The target is an Asp23/Gls24 family envelope stress response protein from Lachnospiraceae. The site spans helices, strands and loops, and the binder is an antibody Fv.

Target sequence: MAENTFTVEEGVTVTDEVMAAIAGLAASDVEGISYIGNGLTRENISHAGASKLSKGIHIIREEDGSITVRLAVVLKYGYEVPKVCHEIQEKVKTNVTNMTGIQVKEVDIRIASVEVNSTGEQA

Starting antibody: VH: EVQLVESGGGLVQPGGSLRLSCAASGYTFDAYTMNWVRQAPGKGLEWVGDIESDTSWRNYNQNFKDRFTISRDKSKNTAYLQMNSLRAEDTAVYYCARAEFLDSGEGVLLYWGQGTLVTVSS VL: DIQMTQSPSSLSASVGDRVTITCRASESVSDDGDTDLNWFQQKPGKAPKLLIYSASSLQSGVPSRFSGSGSGTDFTLTISSLQPEDFATYYCHQDYSSEWAFGQGTKVEIK

Residues are numbered sequentially along each chain, not by an antibody scheme. The site includes target residues from Tyr35 to His58, along with strand residues such as Arg70 and Arg110. Every structure and outcome here reflects how a computer model sees the interface, and none comes from an experiment. Each variant is built on and compared with the current lead, initially the starting antibody.

## Variant 1: S104F

What happens when heavy-chain S104F puts an aromatic ring in CDR-H3?

The variant scores far below the current lead. Ser104 only grazes target His47, and with phenylalanine the antibody cannot be placed reliably. The loop may need a small or polar residue here.

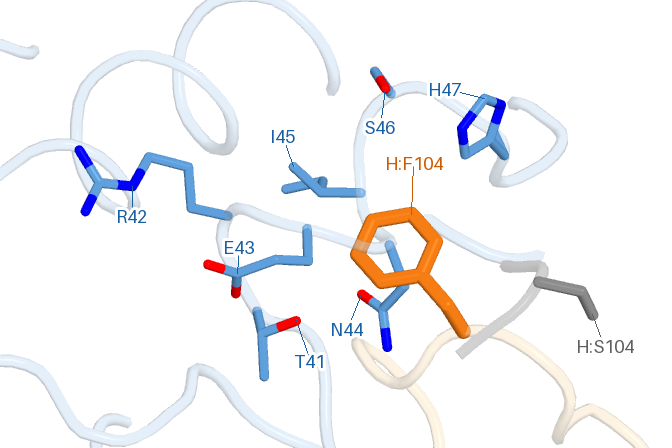
Heavy-chain S104F overlaid on the earlier pose near target Thr41 to His47, with the old side chain gray, the new one orange and target residues blue. In every panel, a dashed line is a polar contact in that particular model; some don't hold up in repeat predictions, and the text doesn't count them.

## Variant 2: L109I

How does the conservative heavy-chain change L109I fare in CDR-H3?

It gives a much poorer predicted binder. Leu109 has no lasting contact with the target, and the variant's binding mode is uncertain, so contacts do not explain the result. Branching closer to the backbone might disturb the loop.

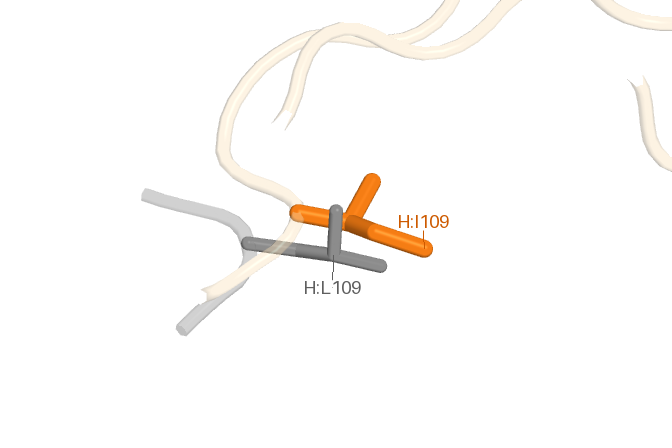
Heavy-chain L109I, with no target residue near enough to show.

## Variant 3: E100R

What does reversing a CDR-H3 charge with heavy-chain E100R do?

It is predicted to diminish binding sharply. Glu100 just brushes target Asn38, and arginine leaves no dependable model of the complex. A long cation may suit neither the loop nor a site rich in lysine and arginine.

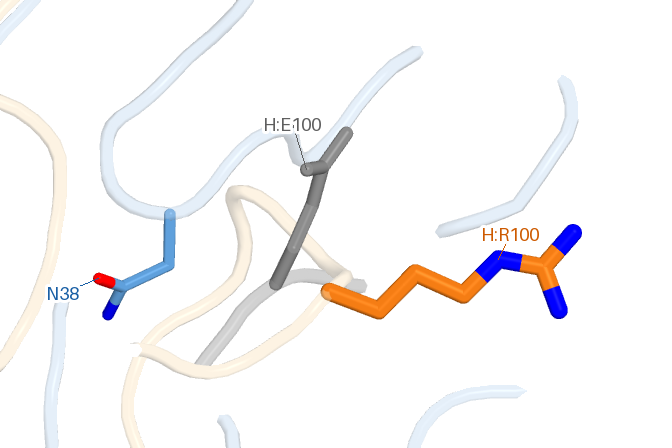
Heavy-chain E100R overlaid on the earlier pose beside target Asn38.

## Variant 4: G105R

What follows when heavy-chain G105R adds a long side chain to CDR-H3?

The variant underperforms badly in silico. Gly105 lightly touches target Asn44, His47 and Ala48, while the arginine version finds no convincing fit. Added bulk, positive charge or lost backbone freedom could each be responsible.

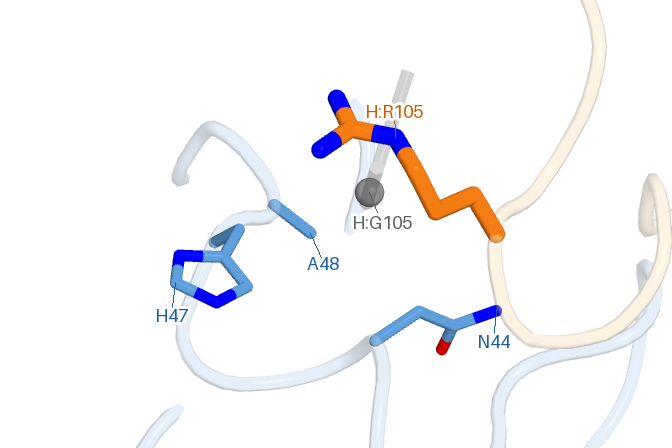
Heavy-chain G105R overlaid on the earlier pose near target Asn44, His47 and Ala48.

## Variant 5: T33K

How does heavy-chain T33K, in CDR-H1, affect the complex?

It is predicted to destabilize it greatly. Thr33 hydrogen-bonds to target Asn38 through both backbone and side chain, whereas the lysine variant has no trustworthy placement. Repulsion from nearby target Lys55 is a plausible cause.

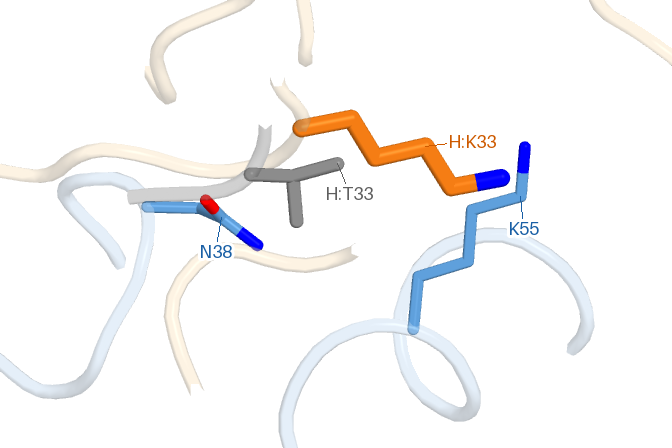
Heavy-chain T33K overlaid on the earlier pose with target Asn38 and Lys55.

## Variant 6: F101N

Where does heavy-chain F101N, a small polar replacement in CDR-H3, land?

It scores far below the current lead. Phe101 rests against target Asn38, Leu40, Ala48 and Lys52, and shares a backbone hydrogen bond with Asn38. Asparagine yields no reliable complex, probably because it offers this patch too little nonpolar surface.

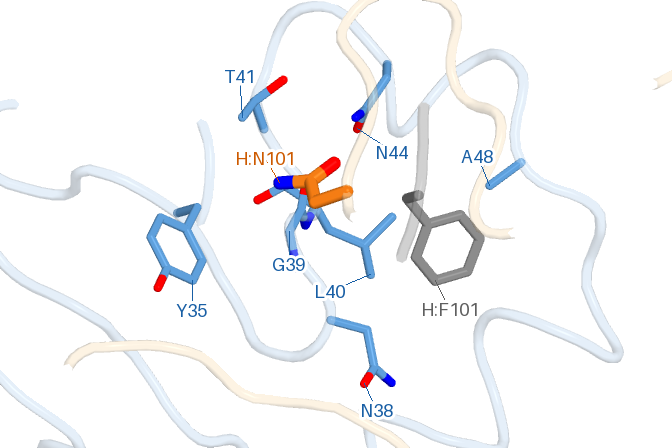
Heavy-chain F101N overlaid on the earlier pose among target residues including Asn38, Leu40 and Ala48.

## Variant 7: F101W

What about a larger ring there, with heavy-chain F101W?

This is also a far poorer predicted binder. Phenylalanine's fit against target Leu40 and its neighbors gives way to an uncertain arrangement. Hydrophobicity alone seems insufficient, and the rigid indole may be too large.

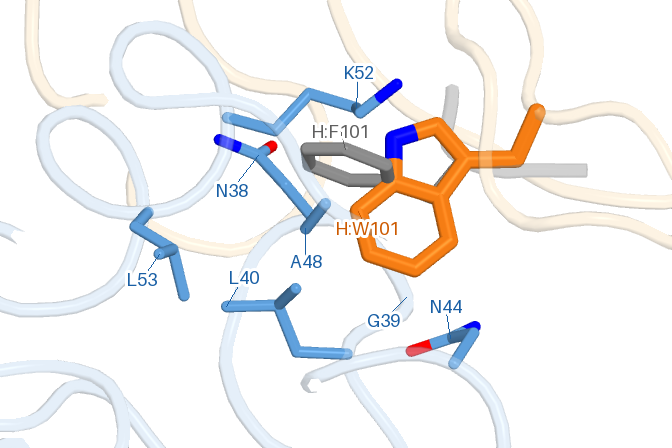
Heavy-chain F101W with target residues including Asn38, Leu40, Ala48 and Lys52.

## Variant 8: S104L

How does an aliphatic side chain do in CDR-H3, with heavy-chain S104L?

It is predicted to diminish binding severely. Serine's faint contact with target His47 explains little, and the leucine variant cannot be positioned with confidence. Together with S104F, this suggests that bulky hydrophobic groups are unwelcome here.

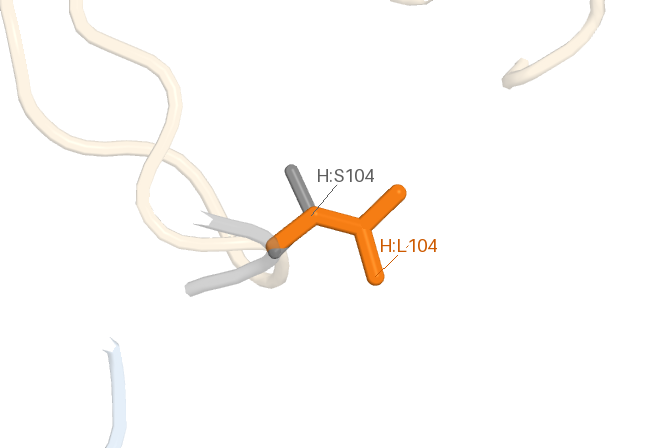
Heavy-chain S104L overlaid on the earlier pose, with no target residue close enough to draw.

## Variant 9: D54V

What is the effect of heavy-chain D54V in CDR-H2?

The variant underperforms in silico by a wide margin. Asp54 forms a salt bridge with target Arg70. Valine cannot supply that charge pairing, which may be why no clear binding mode emerges.

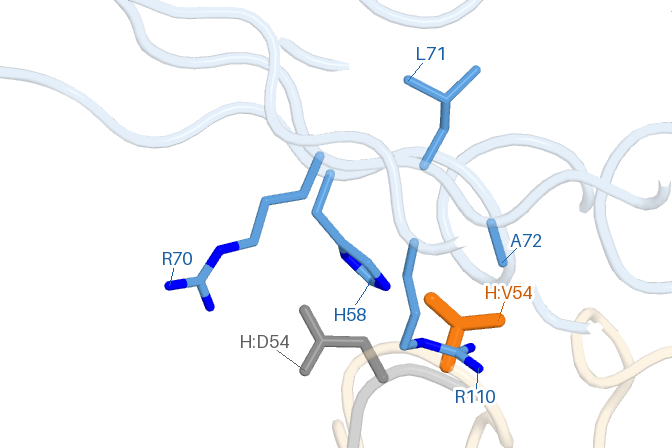
Heavy-chain D54V overlaid on the earlier pose near target His58, Arg70 and Arg110.

## Variant 10: Y32Q

How does heavy-chain Y32Q, trading a ring for an amide in CDR-H1, compare?

It scores far below the current lead. Tyr32 lies against target Tyr35, Asn38 and Gly39, and with glutamine the placement becomes doubtful. A flexible polar chain probably cannot replace the ring's broad, flat face.

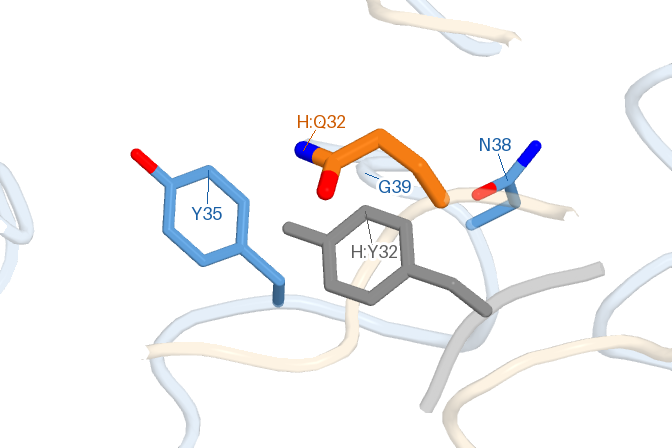
Heavy-chain Y32Q beside target Tyr35, Asn38 and Gly39.

## Variant 11: T33E

What happens when heavy-chain T33E brings an acid into CDR-H1?

The variant is a better predicted binder and becomes the current lead. Glu33 keeps the backbone hydrogen bond to target Asn38 but loses threonine's side-chain bond, and heavy-chain Phe101 loses its backbone bond to Asn38 as well.

These losses do not explain the gain. Since lysine here has the opposite outcome, longer-range attraction to target Lys55 is a reasonable guess, although no salt bridge appears.

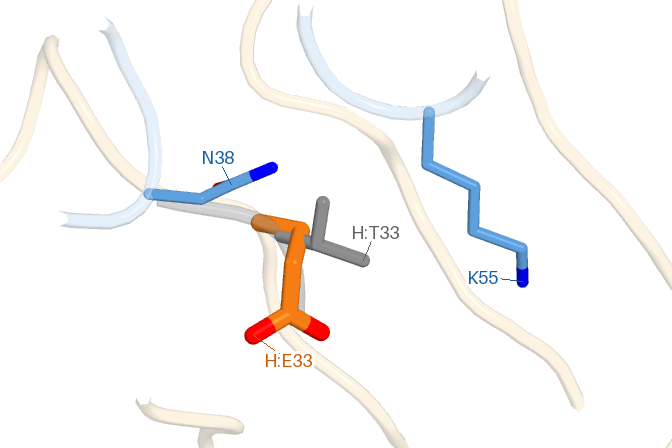
Heavy-chain T33E with target Asn38 and Lys55.

## Variant 12: F101M

With T33E carried forward, what does heavy-chain F101M do in CDR-H3?

It is predicted to boost binding and joins T33E in the current lead. Met101 retains packing with target Leu40 and Lys52, gives up Asn38 and Ala48, and picks up Gly39. Elsewhere, heavy-chain Ser53 gains a hydrogen bond to target Arg110.

Methionine is nonpolar yet flexible, so it may fit this patch better than a rigid ring. The asparagine and tryptophan variants lack T33E, however, so comparison with them is imperfect.

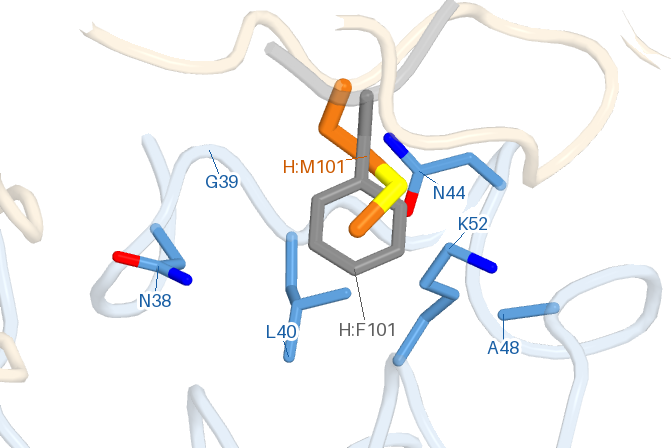
Heavy-chain F101M among target residues including Gly39, Leu40 and Lys52.

## Variant 13: D54P

How does CDR-H2 respond to proline, with heavy-chain D54P?

The change is predicted to destabilize the complex strongly. Pro54 loses the salt bridge to target Arg70, instead meeting Ala72 and Arg110 and making a backbone hydrogen bond to the latter. Heavy-chain Asp30 and Ser53 lose their hydrogen bonds to Arg110, and heavy-chain Lys74 brings a like charge near it.

New packing of heavy-chain Thr55 on target His58 and heavy-chain Met101 on target Asn44 apparently cannot compensate. Both replacements of Asp54 point to the value of its charge.

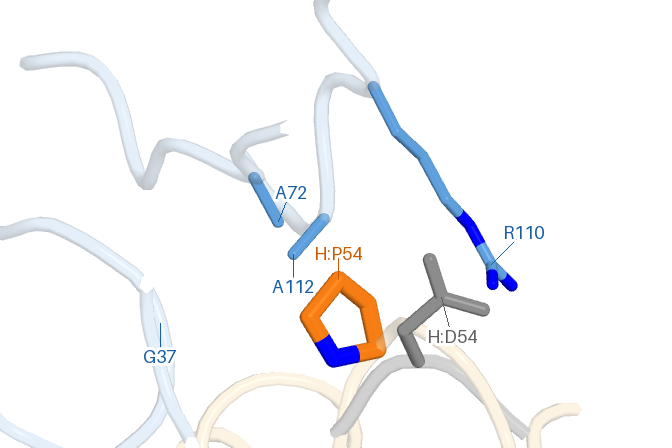
Heavy-chain D54P, with the old binder overlaid on the new pose, near target Gly37, Ala72, Arg110 and Ala112.

## Variant 14: Y32S

What results from heavy-chain Y32S, which keeps a hydroxyl in CDR-H1?

The result is a much poorer predicted binder. Tyrosine covers target Tyr35, Asn38 and Gly39, while serine gives no credible docking. A hydroxyl without the ring appears inadequate.

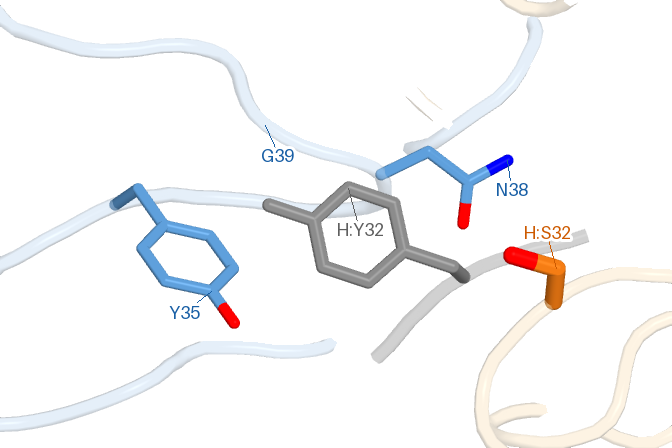
Heavy-chain Y32S near target Tyr35, Asn38 and Gly39.

## Variant 15: Y32G

And if heavy-chain Y32G removes that side chain altogether?

The variant greatly underperforms in silico. No side chain remains to meet target Tyr35, Asn38 and Gly39, and the modelled complex is unreliable. Lost packing is again the likely cause, perhaps compounded by a looser loop.

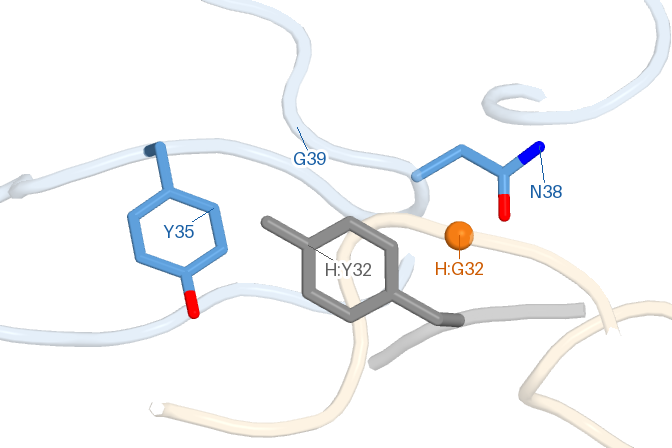
Heavy-chain Y32G overlaid on the earlier pose with target Tyr35, Asn38 and Gly39.

## Variant 16: D34V

What does light-chain D34V do in CDR-L1?

It scores about level with the current lead and is not kept. Asp34 skims target Gly49, and valine similarly skims His47. This position seems too peripheral for either side chain to contribute much.

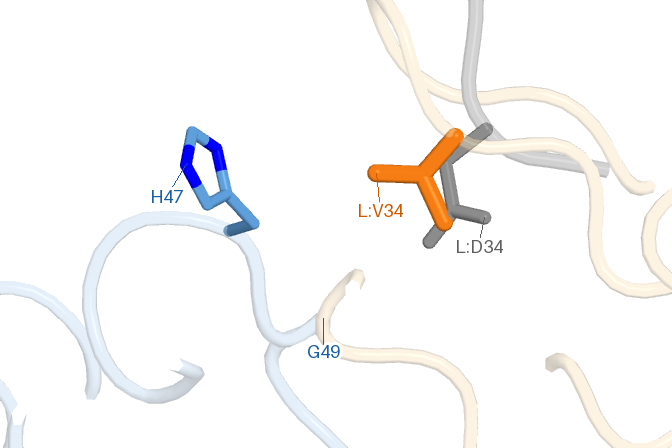
Light-chain D34V near target His47 and Gly49.

## Variant 17: Y32W

How does heavy-chain Y32W, a larger aromatic in CDR-H1, fare?

Predicted binding is essentially unchanged, so the current lead keeps tyrosine. Trp32 preserves the packing against target Tyr35, Asn38 and Gly39 and adds a hydrogen bond to Tyr35, without evident benefit. Set beside glutamine, serine and glycine, this suggests that the aromatic face is what counts.

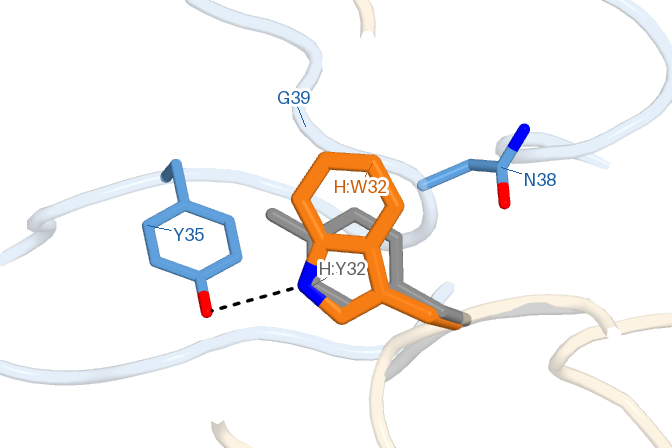
Heavy-chain Y32W against target Tyr35, Asn38 and Gly39.

## The resulting design

The best design carries heavy-chain T33E and F101M. It scores far above the starting antibody, and its interface is predicted with moderate confidence.

Final antibody: VH: EVQLVESGGGLVQPGGSLRLSCAASGYTFDAYEMNWVRQAPGKGLEWVGDIESDTSWRNYNQNFKDRFTISRDKSKNTAYLQMNSLRAEDTAVYYCARAEMLDSGEGVLLYWGQGTLVTVSS VL: DIQMTQSPSSLSASVGDRVTITCRASESVSDDGDTDLNWFQQKPGKAPKLLIYSASSLQSGVPSRFSGSGSGTDFTLTISSLQPEDFATYYCHQDYSSEWAFGQGTKVEIK

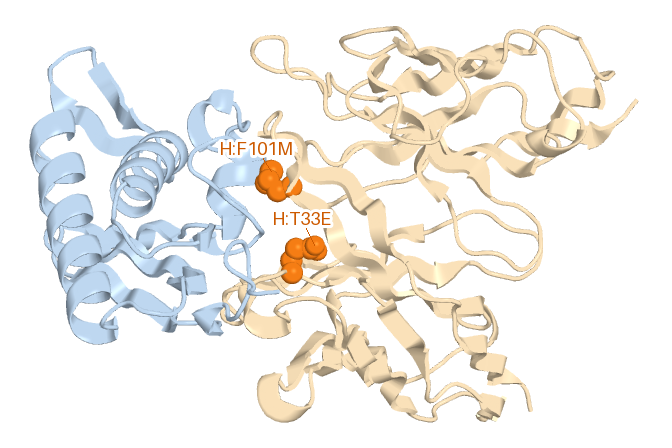
The whole final complex, with the target pale blue, the binder pale orange and the side chains from heavy-chain T33E and F101M as orange spheres.

## What the predictions favor

The predictions favor acids facing the target's basic residues. Heavy-chain Asp30, Asp50 and Asp54 pair with target Arg110, Lys55 and Arg70, respectively, and light-chain Asp36 pairs with target Lys52, although only Asp54 is tested directly. Glutamate is also preferred at heavy-chain position 33, despite having no steady contact in the final model.

For packing, they favor an aromatic ring at heavy-chain position 32, against target Tyr35, Asn38 and Gly39, and flexible, nonpolar methionine at heavy-chain position 101, against target Gly39, Leu40 and Lys52.

On the heavy chain, they argue against positive charge at positions 33, 100 and 105, bulky hydrophobic residues at 104, asparagine or tryptophan at 101, and giving up Asp54 or the ring at 32. Even isoleucine at 109 is disfavored, so a CDR-H3 residue with little target contact is not necessarily free to change.